# A helical minibinder against a DinB family protein

The target was a DinB family protein from Terrabacteria group bacterium ANGP1. Its site was a largely helical surface, bordered by loops, that mixed aromatic and methionine side chains with several basic ones.

Target sequence: MGRMAQEQHWDGGRSTKGAGGRMDARTFVTYMLGVSHDRLREAVDGVSETDARRVLAGRLTPIIWQVGHLALVDGIYVRRAGGDSPVPARYAELFKQGSGGEQDYPPLPEVWNVFGTTHRALIDRAGGADYQAAVDAPSYKTVGEMLMYSSYHRGYHIGKIMTLRSLLGKAVVR

Starting binder, 66 residues with two helices: MLTKKEFKAFFAKFINHFMQGQKEIIDELEKQAENEPIPEIKKVLKDAADDLKKQFKEKFFPDEDQ

Backbone model:
Amino acid sequence: MGRMAQEQHWDGGRSTKGAGGRMDARTFVTYMLGVSHDRLREAVDGVSETDARRVLAGRLTPIIWQVGHLALVDGIYVRRAGGDSPVPARYAELFKQGSGGEQDYPPLPEVWNVFGTTHRALIDRAGGADYQAAVDAPSYKTVGEMLMYSSYHRGYHIGKIMTLRSLLGKAVVR
Amino acid sequence: MLTKKEFKAFFAKFINHFMQGQKEIIDELEKQAENEPIPEIKKVLKDAADDLKKQFKEKFFPDEDQ
């Protein structure tokens, strides 16, 4: 009901003898990318263009920025996993860390479509990338760790979006 | 290969990052309230932060009777 996900599908009463009850890392990553995609879709569903662009409480980075930033960063993950990022070049300045606030954002449906296209590219890399390949980054050291981390990054911004959405209609937004 | 225990730990990290995102919005409201010189606006910011904390608890830990 109010949970991010229901009880897990993992334990269906399967035997654990030998390799039973284990799951491939690619399956984990792919599953969590699906879950986080669906939670993001739910978080933005029904948000108007006007509300998506609002800088709530005078300082809070708007919902549309959170979605565009997820697309931008997921594009970086696609490249680091050996793919080609589909993210438009202009997203680098519009949605980089620190760039929030009132801006001439693309329409929300466009930003959502860019996220969706990038998500599909990331799913492709989750299936095909070399998970042991090194990555020079502070939060992860291999492609596999990075792909697991990508769901954490989505969770963070989904949490922000849902909280901003709850602020809509409160007196502070006036 | 990942075990059931590792999967649960991975999922818990996802939830923790979600909570971190919520917390950062609430913390910013509280910071703004602390610096707000107009008492009426200060109260509105504090009330919004408190309301969000309540809503967060209700959404993640619903009553077992439900």

All structures and binding effects described here were predicted by a model, and none is an experimental finding. Each mutant was compared with the baseline, the best design up to that point, and its edits were carried forward only if it improved on that design. Edited residues always belong to the binder.

## The amino terminus and first helix

The first mutant changed leucine 2 to glutamate, phenylalanine 10 to isoleucine and phenylalanine 14 to serine. Leu2, in the opening loop, had touched target Ala25, Phe28 and Met148. On the first helix, Phe10 had met target Met32, Met148 and Tyr152, and Phe14 target Met32, Ser36, Ser151 and Gly155. The predicted effect was strongly negative. The model could not place the binder reliably, plausibly because a charge and a small hydroxyl group made poor substitutes for hydrophobic packing.

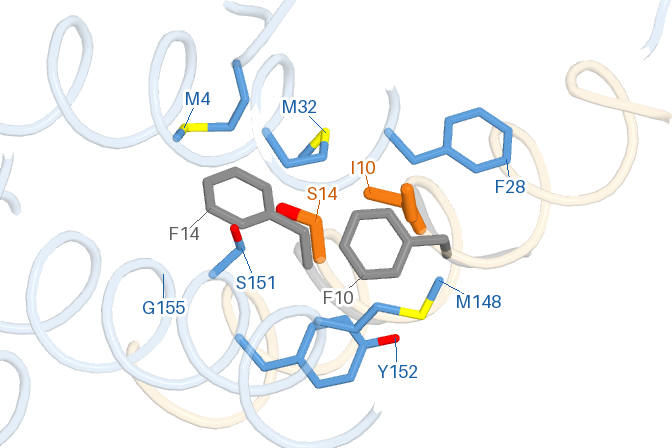
Phenylalanine 14 to serine and phenylalanine 10 to isoleucine, overlaid on the earlier pose near target Met32, Met148 and Tyr152, with old side chains gray, new ones orange and target residues blue. The close-ups each come from a single predicted structure, whose polar contacts are dashed; only those that persist from model to model count as bonds in the text.

Next came threonine 3 to tyrosine, phenylalanine 11 to valine and glycine 21 to glutamate. Thr3 had grazed target Gly21 and Arg22, Phe11 had rested on target Met32, and the binder's Gly21 had skimmed target Tyr156, Gly159 and Lys160. This had a large negative predicted effect and left no trustworthy pose. Valine may have fallen short of Met32, or glutamate may have crowded a close approach between helices.

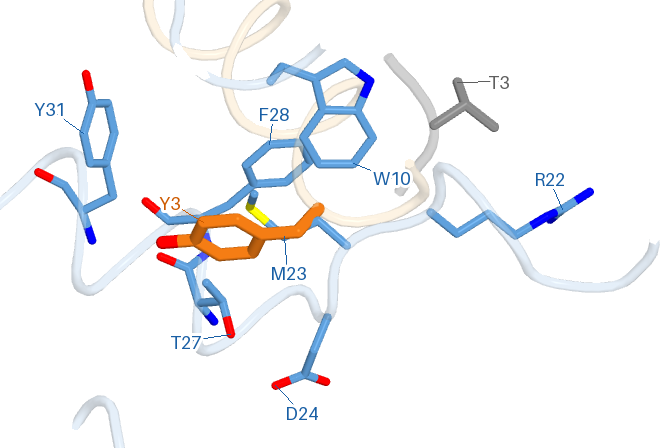
Threonine 3 to tyrosine, overlaid on the earlier pose beside target Arg22, Met23 and Asp24.

Another mutant combined phenylalanine 7 to tryptophan, leucine 29 to glutamine and valine 44 to alanine. Phe7 had lain among target Trp10, Phe28 and Tyr31, Leu29 against target Leu167, and Val44, on the second helix, against target Ala171 and Val172. The predicted effect was sharply negative, with the binder's position uncertain. A crowded ring at 7 or lost hydrophobic contact at the other positions could have been responsible.

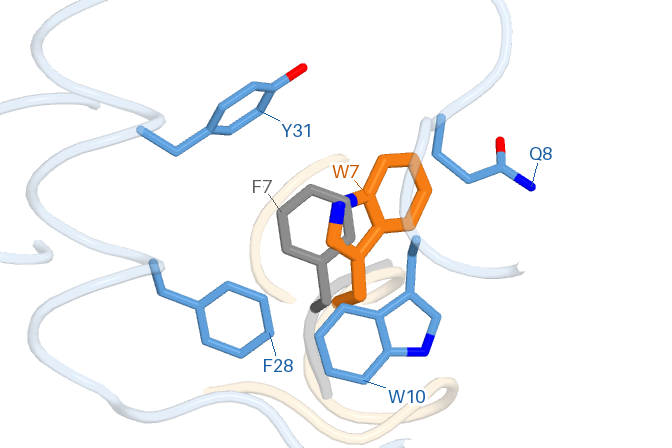
Phenylalanine 7 to tryptophan, overlaid on the earlier pose among target Trp10, Phe28 and Tyr31.

Lysine 8 to asparagine was paired with phenylalanine 10 to leucine. Lys8 had no lasting target contact, whereas Phe10 had lain beside target Met32, Met148 and Tyr152. A strongly negative effect was predicted, again without a dependable pose. Branched leucine may have fitted poorly here, although asparagine, a weak helix former, could also have contributed.

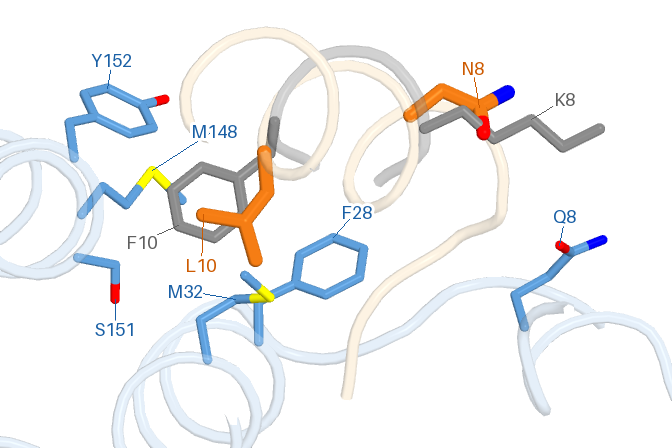
Phenylalanine 10 to leucine and lysine 8 to asparagine, overlaid on the earlier pose near target Met32, Met148 and Tyr152.

Isoleucine 25 to tyrosine came with valine 44 to isoleucine. Ile25 had nestled among target Leu60, Lys160, Thr163 and Leu164, while Val44 had touched target Ala171 and Val172. The predicted effect was heavily negative. The binder adopted a different pose, with Tyr25 against target Tyr156 and Lys160 and Ile44 against target Ala57. The hollow that held isoleucine may have been too small for a ring.

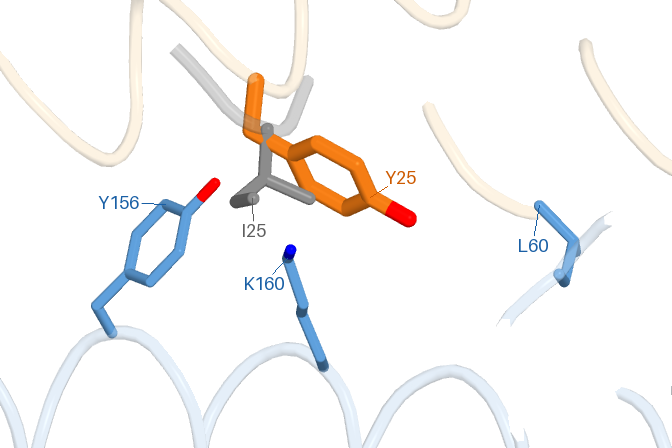
Isoleucine 25 to tyrosine near target Leu60, Tyr156 and Lys160, with the old binder overlaid on the new pose.

Leucine 2 to alanine and leucine 29 to threonine shortened side chains at opposite ends of the site. Leu2 had touched target Ala25, Phe28 and Met148 and made a backbone hydrogen bond with target Met23; Leu29 had covered target Leu167. The pair's predicted effect was strongly negative. No reliable pose emerged, suggesting that at least one position needed more hydrophobic bulk.

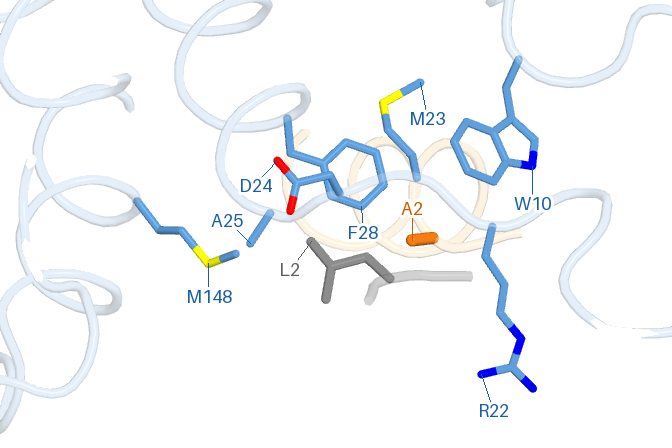
Leucine 2 to alanine, overlaid on the earlier pose near target Met23, Ala25 and Phe28.

## Along the face of the first helix

Phenylalanine 7 to isoleucine and phenylalanine 10 to arginine replaced neighboring rings, the former beside target Trp10, Phe28 and Tyr31, the latter beside target Met32, Met148 and Tyr152. The predicted effect was positive, and this mutant became the baseline. Ile7 touched target Trp10, Met23 and Phe28, while Arg10 lay along target Phe28 and Met148. Isoleucine may have fitted this aromatic corner more easily, and arginine's long stem can pack while its charged tip reaches water. Neither edit was tested alone.

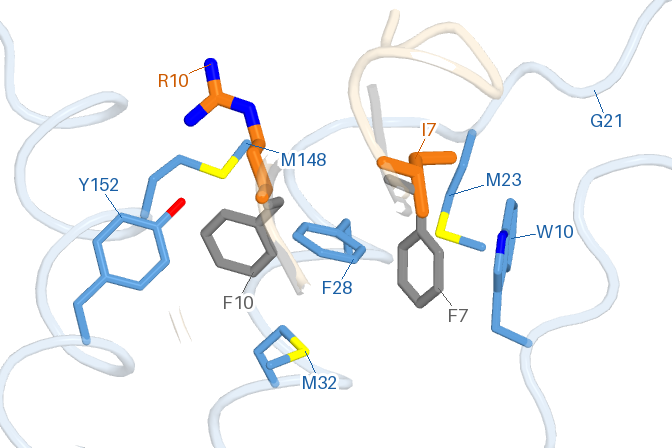
Phenylalanine 7 to isoleucine and phenylalanine 10 to arginine, beside target Trp10, Met23, Phe28 and Met148.

The following mutant changed glycine 21 to serine and leucine 29 to glutamine. The binder's Gly21 had skimmed target Tyr156, Gly159 and Lys160, and Leu29 now reached target Leu60 and Leu167. Here the predicted effect was strongly negative, and the binder could not be placed with confidence. Even serine may have been too large at 21, or glutamine too polar between the target's leucines.

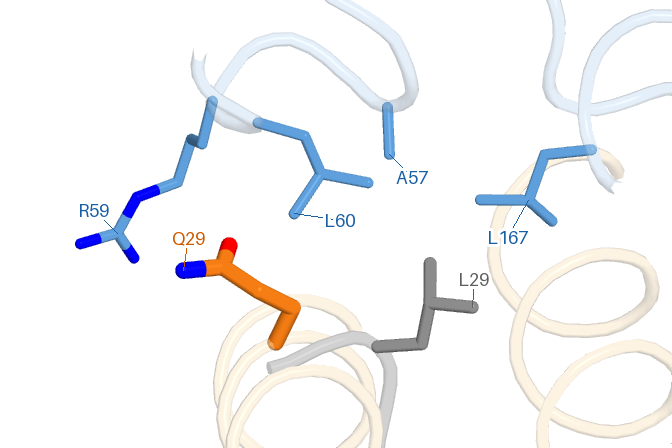
Leucine 29 to glutamine, overlaid on the earlier pose near target Leu60 and Leu167.

Glutamine 22 to glycine, glutamate 28 to leucine and alanine 48 to glycine altered residues that had touched target Gly159, Leu60 and Val172, respectively. Their predicted effect was large and negative. Leu28 kept its partner, but Gly22 only brushed the target around Gly159, and Gly48 just reached target Lys170. Binder Ile7 also lost target Met23, and Ile25 lost target Leu60. A glycine in the middle of the main binding helix may have loosened it.

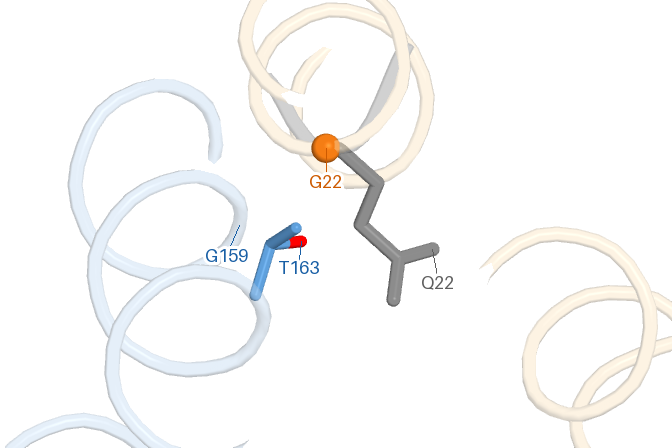
Glutamine 22 to glycine beside target Gly159 and Thr163.

## The link between the helices and the flanking contacts

Alanine 33 to glycine, in the connecting loop, was combined with glutamate 36 to aspartate and alanine 48 to glycine in the second helix. Only Ala48 had held a steady contact, with target Val172. The predicted effect was positive, and all three edits entered the baseline.

The pose shifted. Gly33 stayed clear of the target, Asp36 grazed target Val172, and Gly48 lightly touched target Arg39 and Met162. Binder Gln22 gained a hydrogen bond to target Thr163 and Pro37 met target Leu167, while Val44 left target Val172. The benefit probably came from reseating the binder, since the new side chains touched so little. Gly48 had also appeared in the preceding mutant, so its value could not be judged apart from its companions.

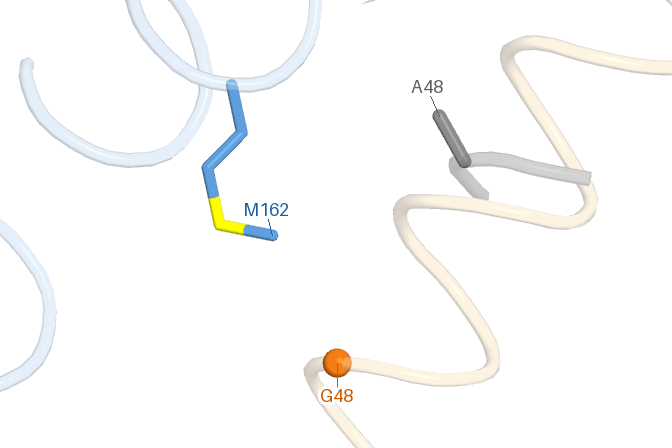
Alanine 48 to glycine near target Met162, with the old binder overlaid on the new pose.

Arginine 10 to phenylalanine restored the original ring beside target Phe28 and Met148, while phenylalanine 18 to valine shrank a residue touching target Ile158, Gly159 and Met162. The predicted effect was neutral. Phe10 kept both partners and added target Met4; Val18 met target Gly155 and Ile158. Binder Phe14 also reached Ile158, perhaps compensating for the smaller neighbor. Arginine therefore seemed dispensable at 10.

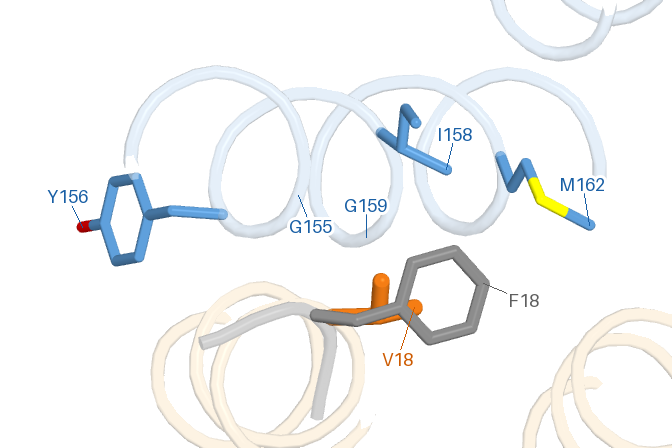
Phenylalanine 18 to valine near target Gly155, Ile158 and Met162.

Methionine 1 to glutamine and leucine 45 to isoleucine changed residues lying against target Arg22, Met23 and Asp24 and against target Met162, respectively. No appreciable effect was predicted. Gln1 merely brushed its loop partners, and Ile45 kept Met162, as might be expected of a similar hydrophobe. Binder Gln22 lost its hydrogen bond to target Thr163, suggesting that this bond was not essential.

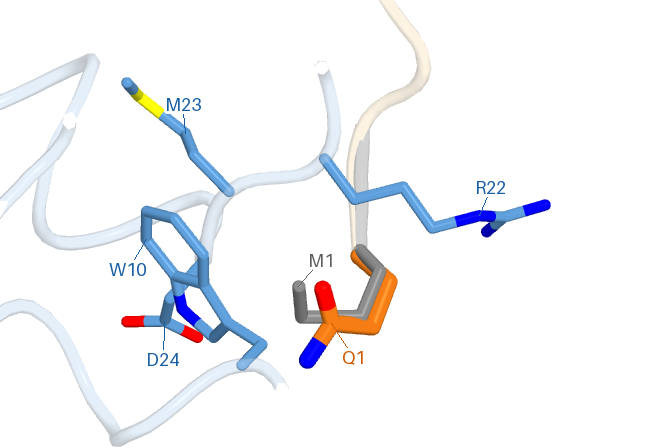
Methionine 1 to glutamine beside target Arg22, Met23 and Asp24.

The next edits were glutamate 28 to phenylalanine, glutamate 40 to lysine and valine 44 to glutamine. Glu28 had formed a salt bridge with target Arg59 and touched target Leu60, Glu40 had met target Lys170, and Val44 had grazed target Met162 and Ser166. Together they had a neutral predicted effect. Phe28 of the binder lay against Arg59 and Leu60, Lys40 brushed Ser166, and Gln44 hydrogen-bonded to Ser166. These contacts may have offset the lost salt bridge and the hydrogen bonds lost by binder Gln22 and Gln32.

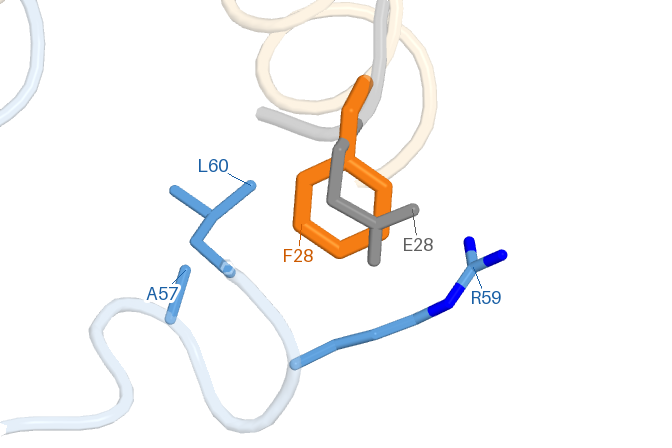
Glutamate 28 to phenylalanine beside target Arg59 and Leu60.

Arginine 10 to lysine accompanied aspartate 63 to threonine. Arg10 had lain along target Phe28 and Met148, and Asp63, in the tail, had just reached target Lys17. The predicted effect was negligible. Lys10 kept the same partners, consistent with the hydrocarbon stem doing the work, and Thr63 made no steady contact.

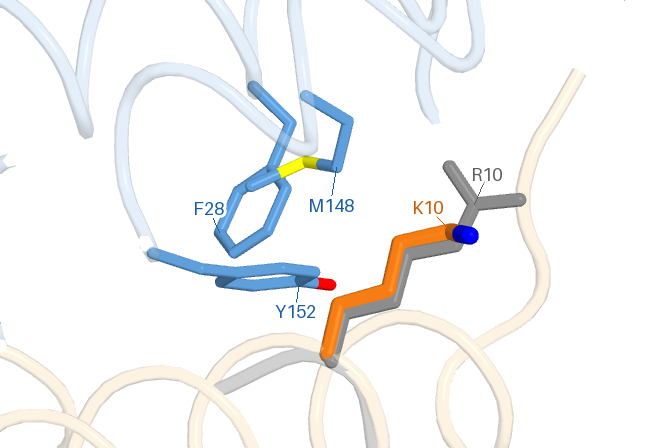
Arginine 10 to lysine near target Phe28, Met148 and Tyr152.

## The second helix and the chain ends

Leucine 52 to phenylalanine and lysine 59 to glutamate changed residues touching target Arg39 and target Trp10 and Tyr31, respectively. The predicted effect was neither positive nor negative. Phe52 stayed on Arg39, while Glu59 kept Tyr31 and hydrogen-bonded to target Thr16 and the backbone of target Gly18. Such exposed bonds compete with water, which may explain why they brought no net gain.

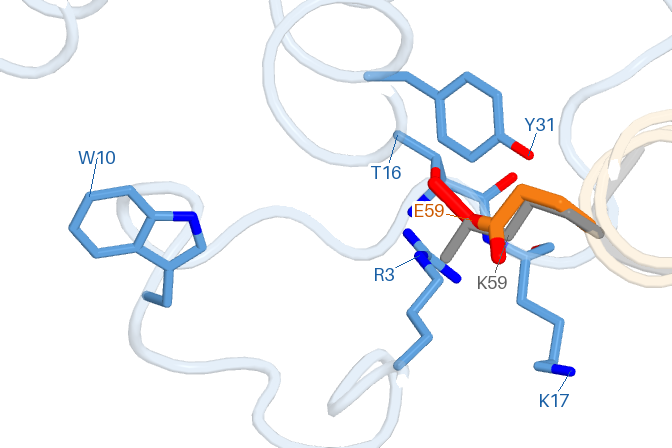
Lysine 59 to glutamate near target Trp10, Thr16 and Tyr31.

At the amino terminus, methionine 1 to histidine was paired with leucine 2 to valine. Met1 had touched target Arg22, Met23 and Asp24; Leu2 had touched target Ala25 and Phe28 and bonded to the backbone of target Met23. The predicted effect was essentially nil. His1 retained Arg22 and Met23, and Val2 kept the backbone bond while contacting Met23 and Ala25. Valine apparently preserved enough hydrophobic surface, which glutamate and alanine may have lacked.

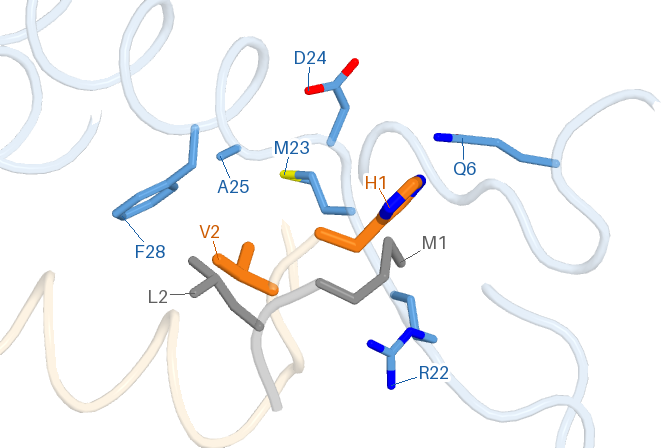
Leucine 2 to valine and methionine 1 to histidine, beside target Arg22, Met23 and Ala25.

Another combination was glutamine 32 to glutamate, leucine 45 to proline and phenylalanine 60 to isoleucine. Gln32 had hydrogen-bonded to the backbone of target Ala57, Leu45 had covered target Met162, and Phe60 had met target Met23, Phe28 and Tyr31. The model predicted a large negative effect. Glu32 formed a salt bridge with target Arg59, but Pro45 only grazed Met162 and Thr163, and Ile60 lost Phe28. Binder Gln22 and Pro37 also lost contacts. Proline, which interrupts a helix's backbone hydrogen bonds, was the likeliest cause, though it was not isolated.

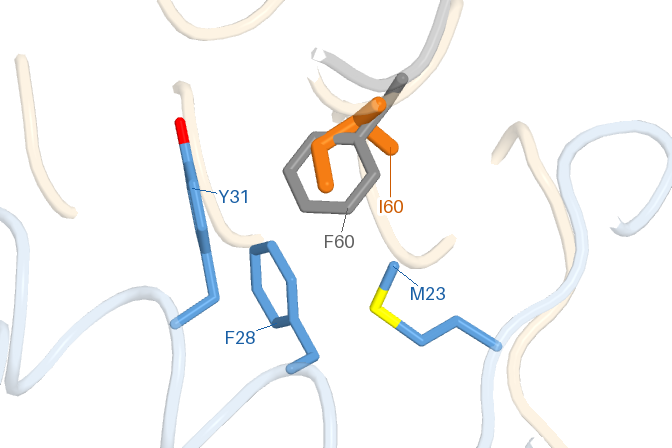
Phenylalanine 60 to isoleucine among target Met23, Phe28 and Tyr31.

Aspartate 51 to glutamate and aspartate 63 to proline replaced residues that had only brushed target Arg39 and Lys17, respectively. Their predicted effect was neutral. Neither new residue held a steady contact, and a loose tail probably accommodated proline easily.

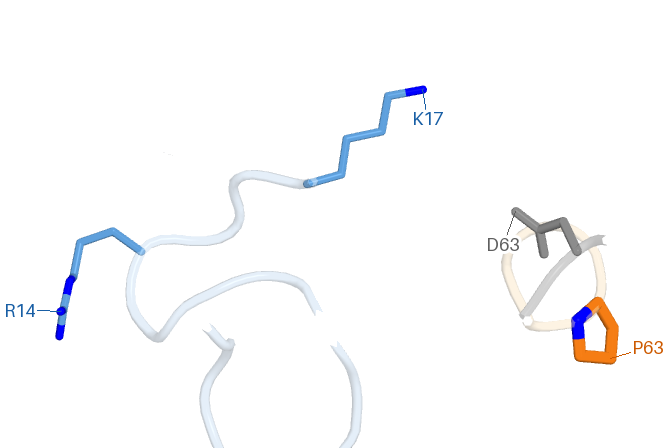
Aspartate 63 to proline near target Arg14 and Lys17.

Phenylalanine 18 to tryptophan came with phenylalanine 60 to leucine. Phe18 had touched target Ile158, Gly159 and Met162, and Phe60 target Met23, Phe28 and Tyr31. Again, little effect was predicted. Trp18 reached target Arg39 while keeping Ile158 and Met162, and the binder's Leu60 retained Phe28 and Tyr31. Both positions seemed to accept hydrophobes of different sizes.

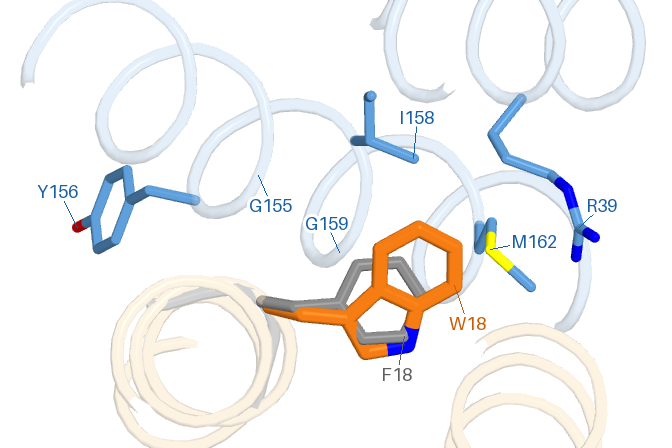
Phenylalanine 18 to tryptophan near target Arg39, Ile158 and Met162.

## The whole interface

The best design carried phenylalanine 7 to isoleucine, phenylalanine 10 to arginine, alanine 33 to glycine, glutamate 36 to aspartate and alanine 48 to glycine. Relative to the start, their predicted effect was strongly positive, and the interface was modeled with confidence.

Final binder: MLTKKEIKARFAKFINHFMQGQKEIIDELEKQGENDPIPEIKKVLKDGADDLKKQFKEKFFPDEDQ

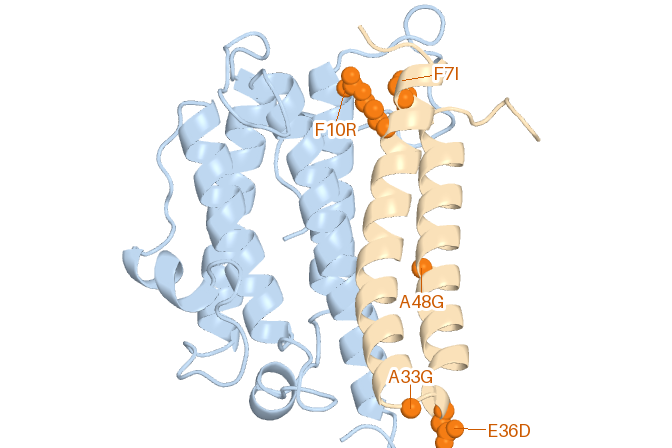
The final complex, with the target pale blue, the binder pale orange and side chains that differ from the start shown as orange spheres.

Because edits came in groups, preferences at single positions remained inferences. The predictions favored a first helix with a largely hydrophobic binding face: isoleucine at 7 near target Met23 and Phe28, phenylalanines at 11 and 14 over target Met32, compact isoleucine at 25 near target Leu60 and Leu164, and leucine at 29 against target Leu167. Glycine at 21 appeared to leave room for the target helix, and binder Glu24 paired with target Tyr156 and Lys160.

Position 2 suited leucine or valine, with a backbone bond to target Met23. Position 10 accepted arginine, lysine or phenylalanine along target Phe28 and Met148. Hydrophobes of varying shape served at 18, 45, 52 and 60, while positions 1, 51, 59 and 63 were permissive. The second helix did best in the pose reached with Gly33, Asp36 and Gly48 together.

The predictions disfavored combinations that shrank or polarized the hydrophobic contacts at 2, 11, 14 or 29, put isoleucine or leucine at 10, added a side chain at 21, brought larger rings to 7 or 25, or interrupted a helix with glycine at 22 or proline at 45.